The starting design was a nanobody that sat against a largely helical face of its target, a HicA family addiction module toxin from an unclassified member of the Elusimicrobiota.

Target sequence: MSHLIPLHWQRIEKAILHFGCKYIGQEGSHRKYWREGFTRPIILPVYKEVPKFIIAQIIKKYVKVLGIIFPIDKS

Starting nanobody: QVQLQESGGGLVQAGGSLRLSCAASGSTFSKLLFGWYRQAPGKQRELVAVIILELAYDADSVKGRFTISRDNAKNTVYLQMDSLRPEDTAVYYCNARHLKNAKPAYWGQGTQVTVSS

Modelled complex:
Amino acid sequence: MSHLIPLHWQRIEKAILHFGCKYIGQEGSHRKYWREGFTRPIILPVYKEVPKFIIAQIIKKYVKVLGIIFPIDKS
Amino acid sequence: QVQLQESGGGLVQAGGSLRLSCAASGSTFSKLLFGWYRQAPGKQRELVAVIILELAYDADSVKGRFTISRDNAKNTVYLQMDSLRPEDTAVYYCNARHLKNAKPAYWGQGTQVTVSS
């Protein structure tokens, strides 16, 4: 049983919206989301089971934009 | 305002498994993103895994071996560490941040994991 399993695209979209991103369009089966601070949109495939490597890429982009890869400040 | 307490560290043989826990208190658990970081002697602290709502990510350095998860009823975040290697030896820290702006950052005190060969 995998602990990092594929998820339905709508569950991933829920997290993207909680990032503060907004839907900005769709190209084919891929939805695009944006928030200030991103250099490129988040791309989300409309799949019943989005592969975990795509989920990881989305998380990495968000983490990188917010500078939380390394502790910045506790003050 | 958020308090984090790690537990579950210890000494384990290479190839073994260990599960770390991070109990969170003092704020709404569901509004936080959580991460596990580690710091080996003489090295910079590095991200190991992140969980945001249902989305989980493990860093390339531990890919496929570590799993972050959460139990909202217990306000607890877990790091399941499998196939441990001596290079995984480090102090492991739980981290929490608000989802929208990632600030402020809250840190636990850390728990030592030592993997013997």
């Amino acid at each position: 049983m995998s602990h990092l399993i594929p998820l339905h695209w709508q569950r991933i979209e829920k997290a993207i919206l909680h990032f503060g991103c907004k839907y900005i369009g769709q190209e084919g089966s891929h939805r695009k989301y944006w928030r200030e601070g991103f250099t490129r949109p988040i791309i989300l495939p409309v799949y019943k089971e989005v592969p975990k490597f795509i989920i990881a890429q989305i998380i990495k982009k968000y983490v990188k934009v917010l500078g939380i890869i390394f502790p910045i400040d506790k003050s | 305002q958020v308090q984090l307490q790690e537990s579950g560290g210890g000494l384990v043989q290479a190839g073994g498994s260990l599960r770390l826990s991070c109990a969170a208190s003092g704020s709404t658990f569901s509004k936080l993103l959580f991460g596990w970081y580690r710091q080996a002697p003489g090295k910079q602290r590095e991200l190991v895994a992140v969980i945001i709502l249902e989305l989980a990510y493990d860093a390339d350095s531990v890919k496929g071996r570590f799993t972050i998860s959460r139990d909202n009823a217990k306000n607890t975040v877990y790091l399941q560490m499998d196939s441990l290697r001596p290079e995984d030896t480090a102090v492991y820290y739980c981290n929490a941040r608000h989802l929208k702006n990632a600030k402020p950052a809250y840190w636990g005190q850390g728990t030592q994991v030592t993997v013997s060969s």

Residues are numbered sequentially along each chain, not by an antibody scheme. The nanobody's CDR2 laid I52, L53, L55 and Y57 against the target's helices, while its E54 paired with target R11. CDR3 reached target H18, R35, Y62, L66 and I68, and binder L33 and Y37 also met that isoleucine. Every structure here, like every gain, loss or tie, was estimated by computation and not measured. Each variant was made from, and compared with, the best design so far.

The first variant was V50Y/R97Y/K100F/N101M. V50 had no stable partner, R97 lay against target I68, the K100 backbone hydrogen-bonded to target R35, and N101 grazed target L66. The variant was predicted to bind far worse. It could not be placed reliably, and no single mutation could be blamed.

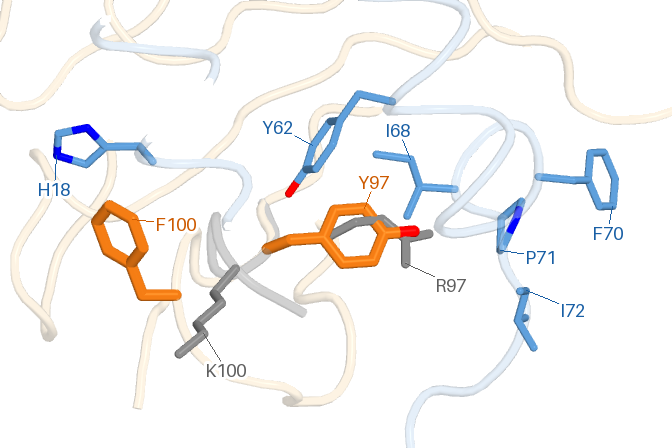
K100F and R97Y are overlaid on the earlier pose near target H18, Y62, I68 and F70, with old side chains gray, new ones orange and target residues blue. Each close-up shows one of several predicted models, with close polar atoms joined by dashes; only those that persist from model to model count as bonds in the text.

In L33I/L53K/E54Q/N101S, the replaced residues had touched target I68, the K14, A15 and H18 patch, R11 and, faintly, L66, respectively. The calculation strongly disfavored it. No dependable pose emerged, and losing the salt bridge to R11 was one plausible contributor.

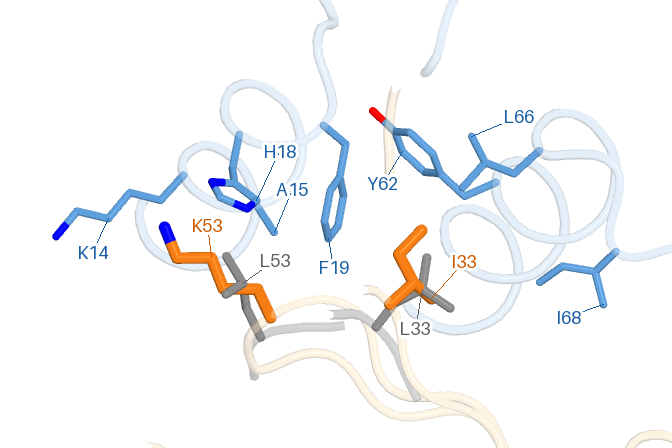
L53K and L33I are shown with target K14, A15, H18 and I68.

A56T enlarged a CDR2 residue that only brushed target L4 and I59. Predicted binding was about the same, and the mutation was not kept. The threonine still scarcely reached I59, although binder R97 gained a salt bridge to target D73.

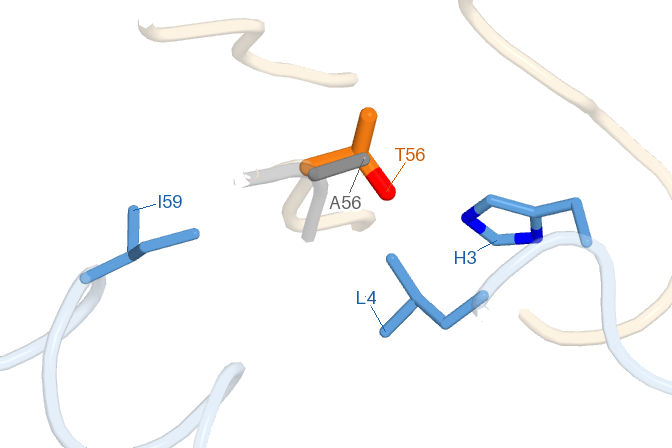
A56T appears beside target H3, L4 and I59.

V50W put an indole ring at a CDR2 position with no lasting target contact. By the model, this variant was less likely to bind. Its placement was uncertain; perhaps the ring needed more room than the interface allowed.

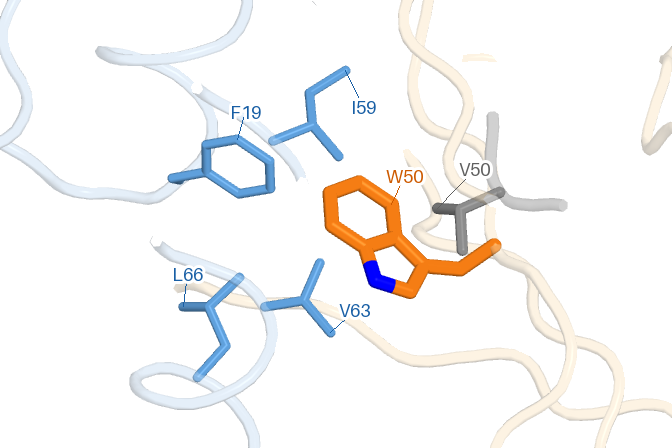
V50W is drawn with target F19, I59, V63 and L66.

L55G removed a CDR2 side chain nestled among target I12, A15, I55 and I59. The modelled interface deteriorated sharply. No convincing pose remained, probably because glycine left this hydrophobic pocket between helices empty.

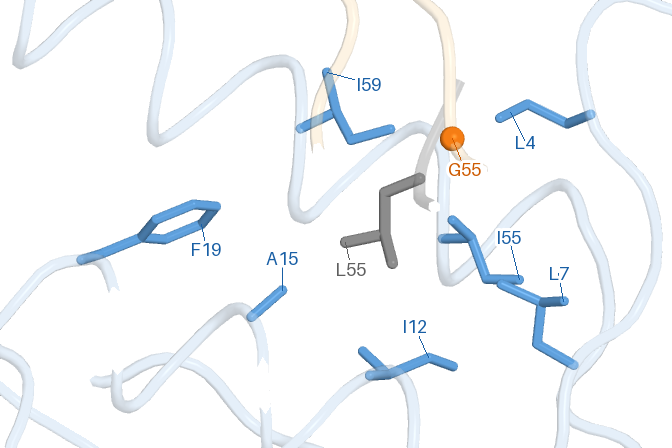
L55G is shown among target I12, A15, I55 and I59.

L55D gave the same leucine's place, among the same nonpolar neighbors, to an acid of similar shape. It was predicted to impair binding severely. The model found no reliable arrangement, consistent with the cost of stripping water from a charge in a greasy pocket.

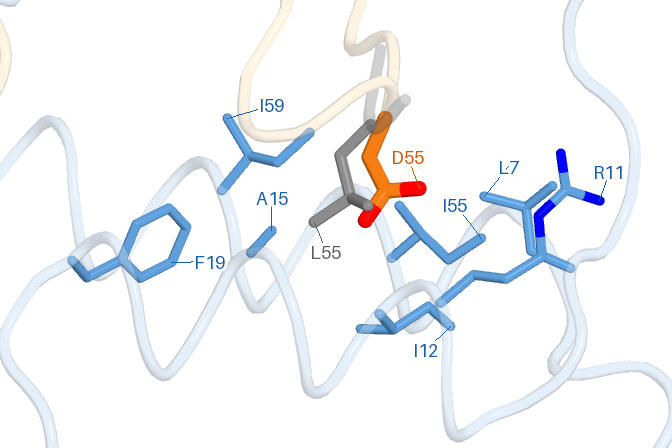
L55D is overlaid on the earlier pose near target R11, I12, I55 and I59.

L99R changed a CDR3 residue that rested on target H18 and bonded through its backbone to target Y62. The calculation was essentially indifferent, so leucine stayed. In a shifted pose, arginine still lay on H18 and hydrogen-bonded to that residue's backbone, while its own backbone bonded to target R35. Binder K100 lost its bond to R35, so gains and losses may have cancelled.

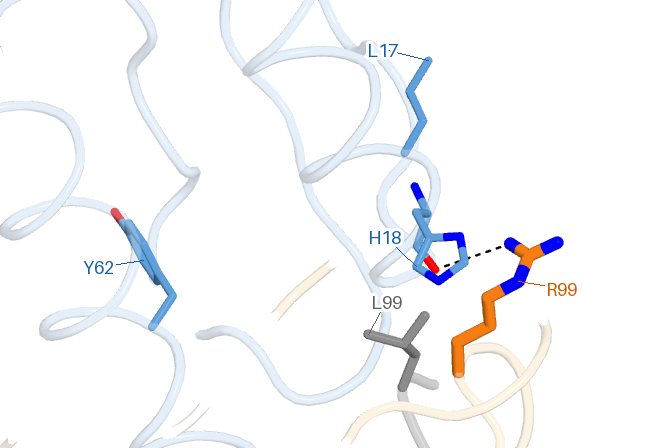
L99R appears with target L17, H18 and Y62.

E54S shortened and neutralized the CDR2 glutamate that lay along target R11 in a salt bridge. The variant was predicted to bind worse. Its pose was unresolved, plausibly because serine had neither the reach nor the charge to hold the arginine.

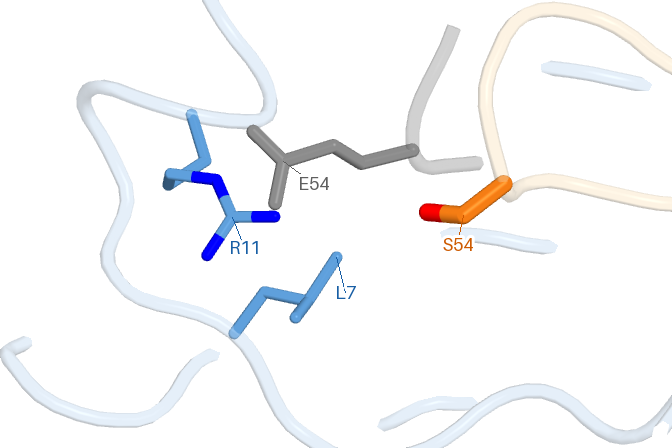
E54S is shown beside target L7 and R11.

Y57W enlarged the CDR2 ring lying on target A56, I59 and K60. The modelled interface was about as good as before, and tyrosine was retained. Tryptophan touched A56 and I59 but not K60, so the extra surface apparently bought nothing.

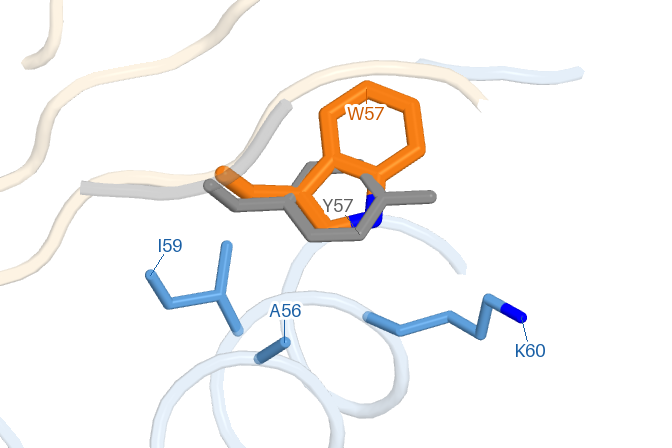
Y57W is drawn against target A56, I59 and K60.

L53T/L99S/K100M/A105K replaced two leucines that both met target H18, the lysine whose backbone bonded to target R35, and an alanine without a regular partner. The calculation disfavored the set. No pose was trustworthy, though less nonpolar cover around H18 may have contributed.

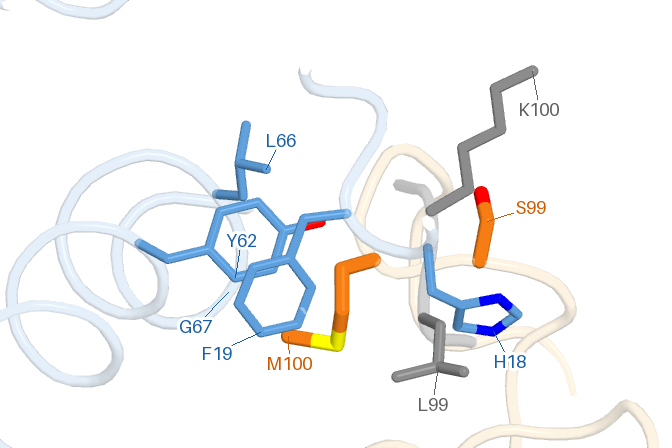
K100M and L99S appear near target H18, F19, Y62 and L66.

L99P put a ring into the CDR3 backbone, where leucine touched target H18 and bonded to target Y62. It was predicted to improve binding and became the best design so far. Proline kept both contacts and added a backbone hydrogen bond to target R35, while binder K31 and I52 gained contacts with H18. By restricting backbone rotation, it may have held the loop in a suitable shape.

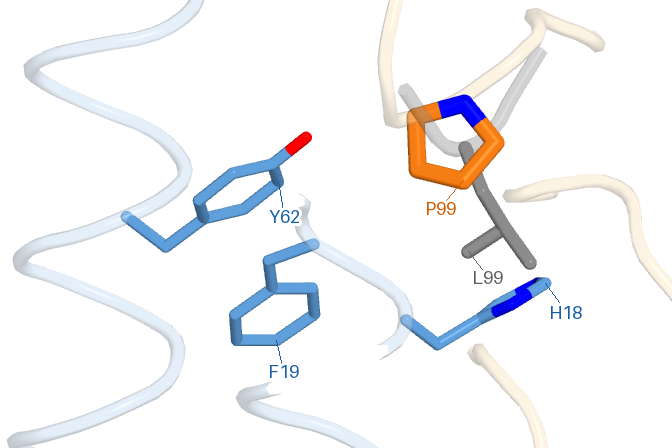
L99P is shown with target H18, F19 and Y62.

On that background came I52P/D58N/N101R/A102K. I52 had pressed against target H18 and F19, D58 had skimmed target L4, and A102 and, faintly, N101 had met target F70. By the model, this variant was far less likely to bind. It had no credible pose; proline may have distorted CDR2, but its effect was not isolated.

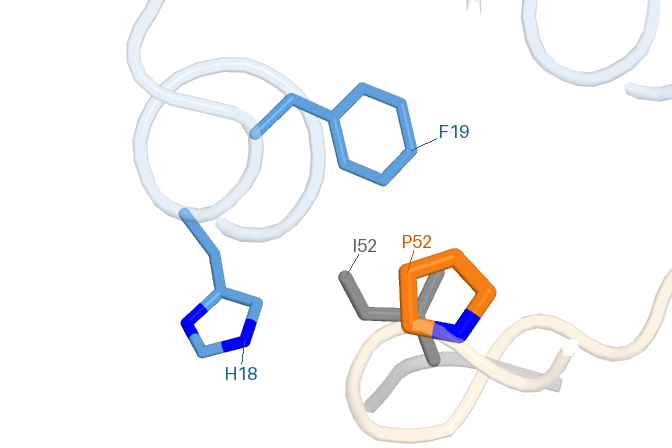
I52P appears beside target H18 and F19.

Y57A cut the CDR2 tyrosine, then touching target I59 and K60, back to a methyl group. The modelled interface improved, and the mutation was carried forward with L99P. The nanobody shifted, with alanine meeting target A56, K60 and F70. Its framework also joined in, E46 against target P71 and L47 against target I68 and F70, although L55 lost target I59. Removing bulk probably let the binder settle onto this target loop.

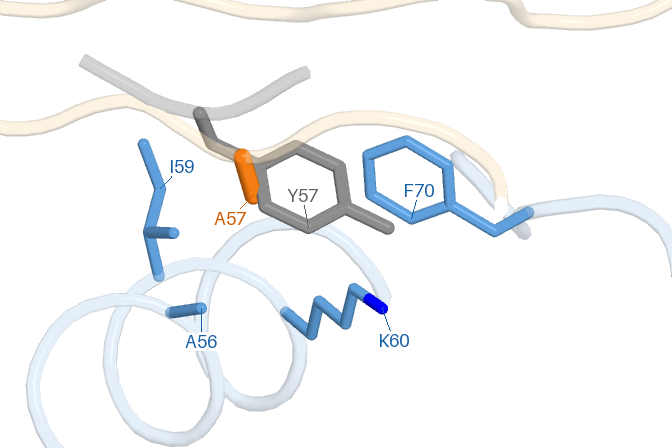
Y57A is drawn with target A56, I59, K60 and F70.

A57I placed a branched side chain where that alanine met target A56, K60 and F70. It was predicted to bind worse. Isoleucine reached target L4 and I59 but gave up F70, and binder V50 and A59 lost target F70 and P71, respectively. Contact with the loop seemed to matter more than extra local packing.

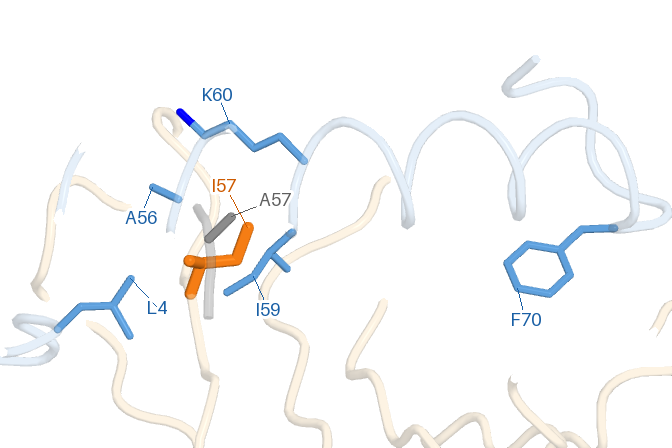
A57I is shown among target L4, A56, I59, K60 and F70.

L32Y/A56T/D58E/K100R spanned all three CDRs. L32 had no consistent contact, A56 touched target H3, D58 grazed target K60 and F70, and K100 lay on target H18 and G20. The calculation favored the variant, and all four mutations were kept. Y32 remained unengaged, but T56 hydrogen-bonded to target K52, and E58 formed a salt bridge with that lysine and a backbone bond to target K60. R100 lay over target F19 and G20 and bonded to the H18 backbone and, through its own backbone, to target R35. These polar links probably helped, though none could be credited alone, and A56T by itself had been neutral in the starting design.

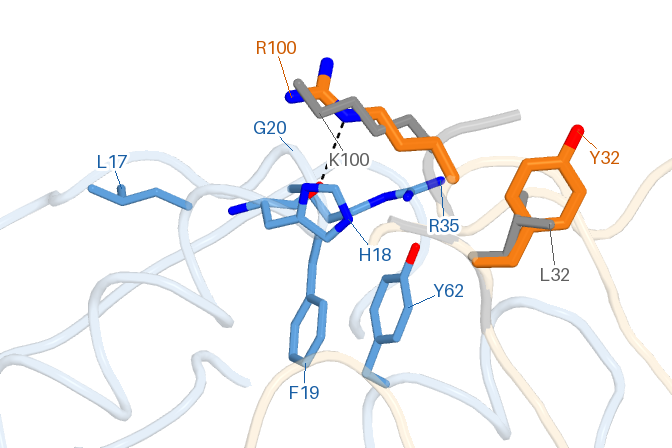
K100R and L32Y appear with target H18, F19, G20 and R35.

N101D added a negative charge to a CDR3 residue in glancing contact with target L66. It was predicted to impair binding. Aspartate touched L66 just as lightly, binder A102 lost that leucine, and the backbone bond to target R35 passed from R100 to P99. Other contacts were gained, so these changes did not clearly explain the result.

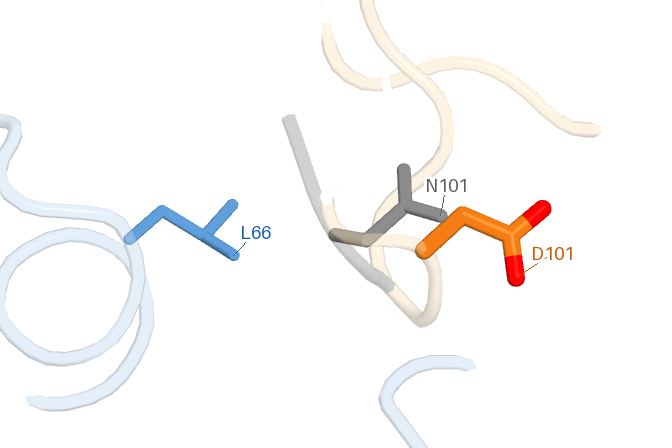
N101D is shown next to target L66.

V50Y enlarged a CDR2 valine that by now fitted against target I59 and F70. The modelled interface deteriorated greatly. Tyrosine met target I59 and V63 instead, while binder E46, A57 and A59 lost contacts with target F70 or P71. As suspected for tryptophan, the ring was probably too large, here crowding out the loop.

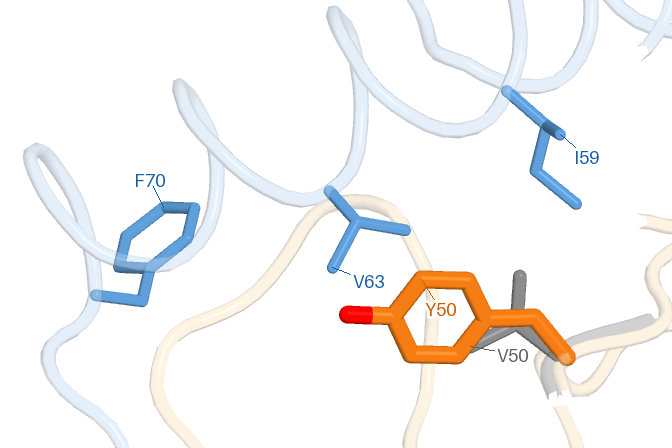
V50Y is drawn with target I59, V63 and F70.

In L53P/A57I/E58R/R97N, the old leucine had covered target K14, A15 and H18, and the alanine had met target A56, K60 and F70. E58 had paired with target K52, and R97 had leaned on target I68. The variant was predicted to bind much worse. It could not be positioned with confidence. A57I had already been disfavored alone, and reversing the charge beside K52 may have added to the cost.

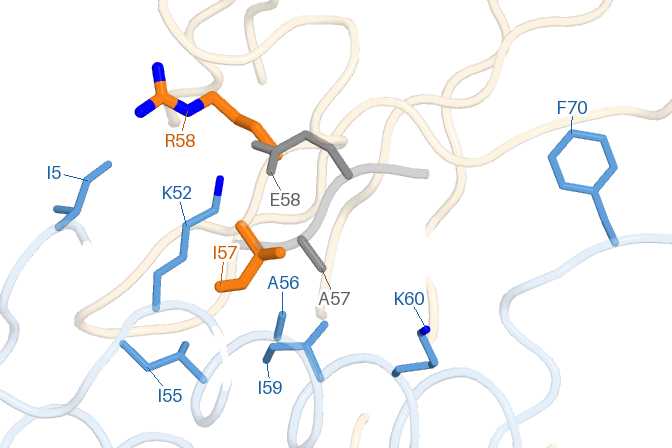
A57I and E58R appear near target K52, A56, K60 and F70.

E54R reversed the charge of the CDR2 residue salt-bridged to target R11. The calculation disfavored it heavily. The new arginine still lay against R11, bringing two positive charges together. Repulsion in place of attraction was the likely cause, in keeping with the milder loss seen earlier with neutral serine.

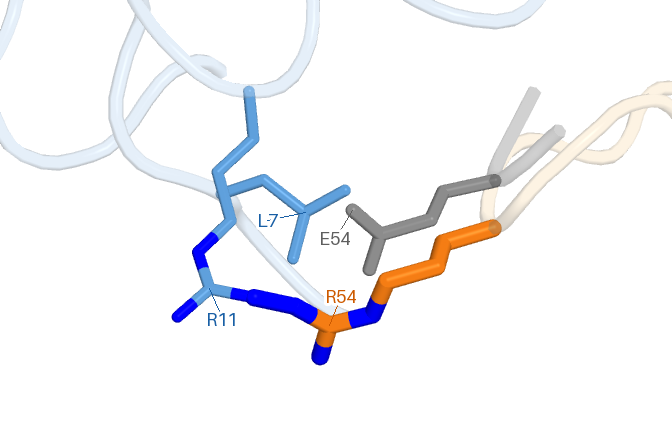
E54R is shown beside target L7 and R11.

The best design overall carried L32Y/A56T/Y57A/D58E/L99P/K100R. It was predicted to bind far better than the starting design, with moderate confidence in its modelled interface.

Final nanobody: QVQLQESGGGLVQAGGSLRLSCAASGSTFSKYLFGWYRQAPGKQRELVAVIILELTAEADSVKGRFTISRDNAKNTVYLQMDSLRPEDTAVYYCNARHPRNAKPAYWGQGTQVTVSS

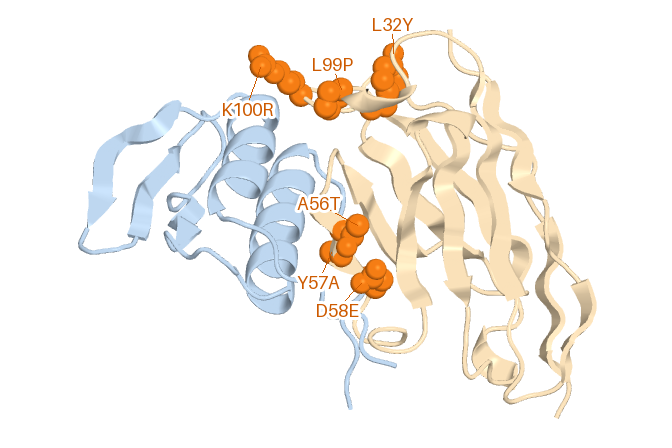
The whole final complex is shown with the target pale blue, the binder pale orange and side chains that differ from the start as orange spheres.

Against this target, the predictions favored an interface carried mainly by CDR2. That meant a hydrophobic side chain at binder position 55, among target I12, A15, F19, I55 and I59, and an acid at 54 facing target R11. Binder I52 and L53 covered the surface around target H18, though neither was mutated alone. Small residues, valine at 50 and alanine at 57, appeared to leave room for the target's F70 and P71 loop. In CDR3, proline was favored at 99, while binder R100, and T56 and E58 facing target K52, were supported only as part of a group. The calculations argued against glycine or an acid at 55, losing or reversing the charge at 54, aromatic rings at 50, renewed bulk at 57 and aspartate at 101.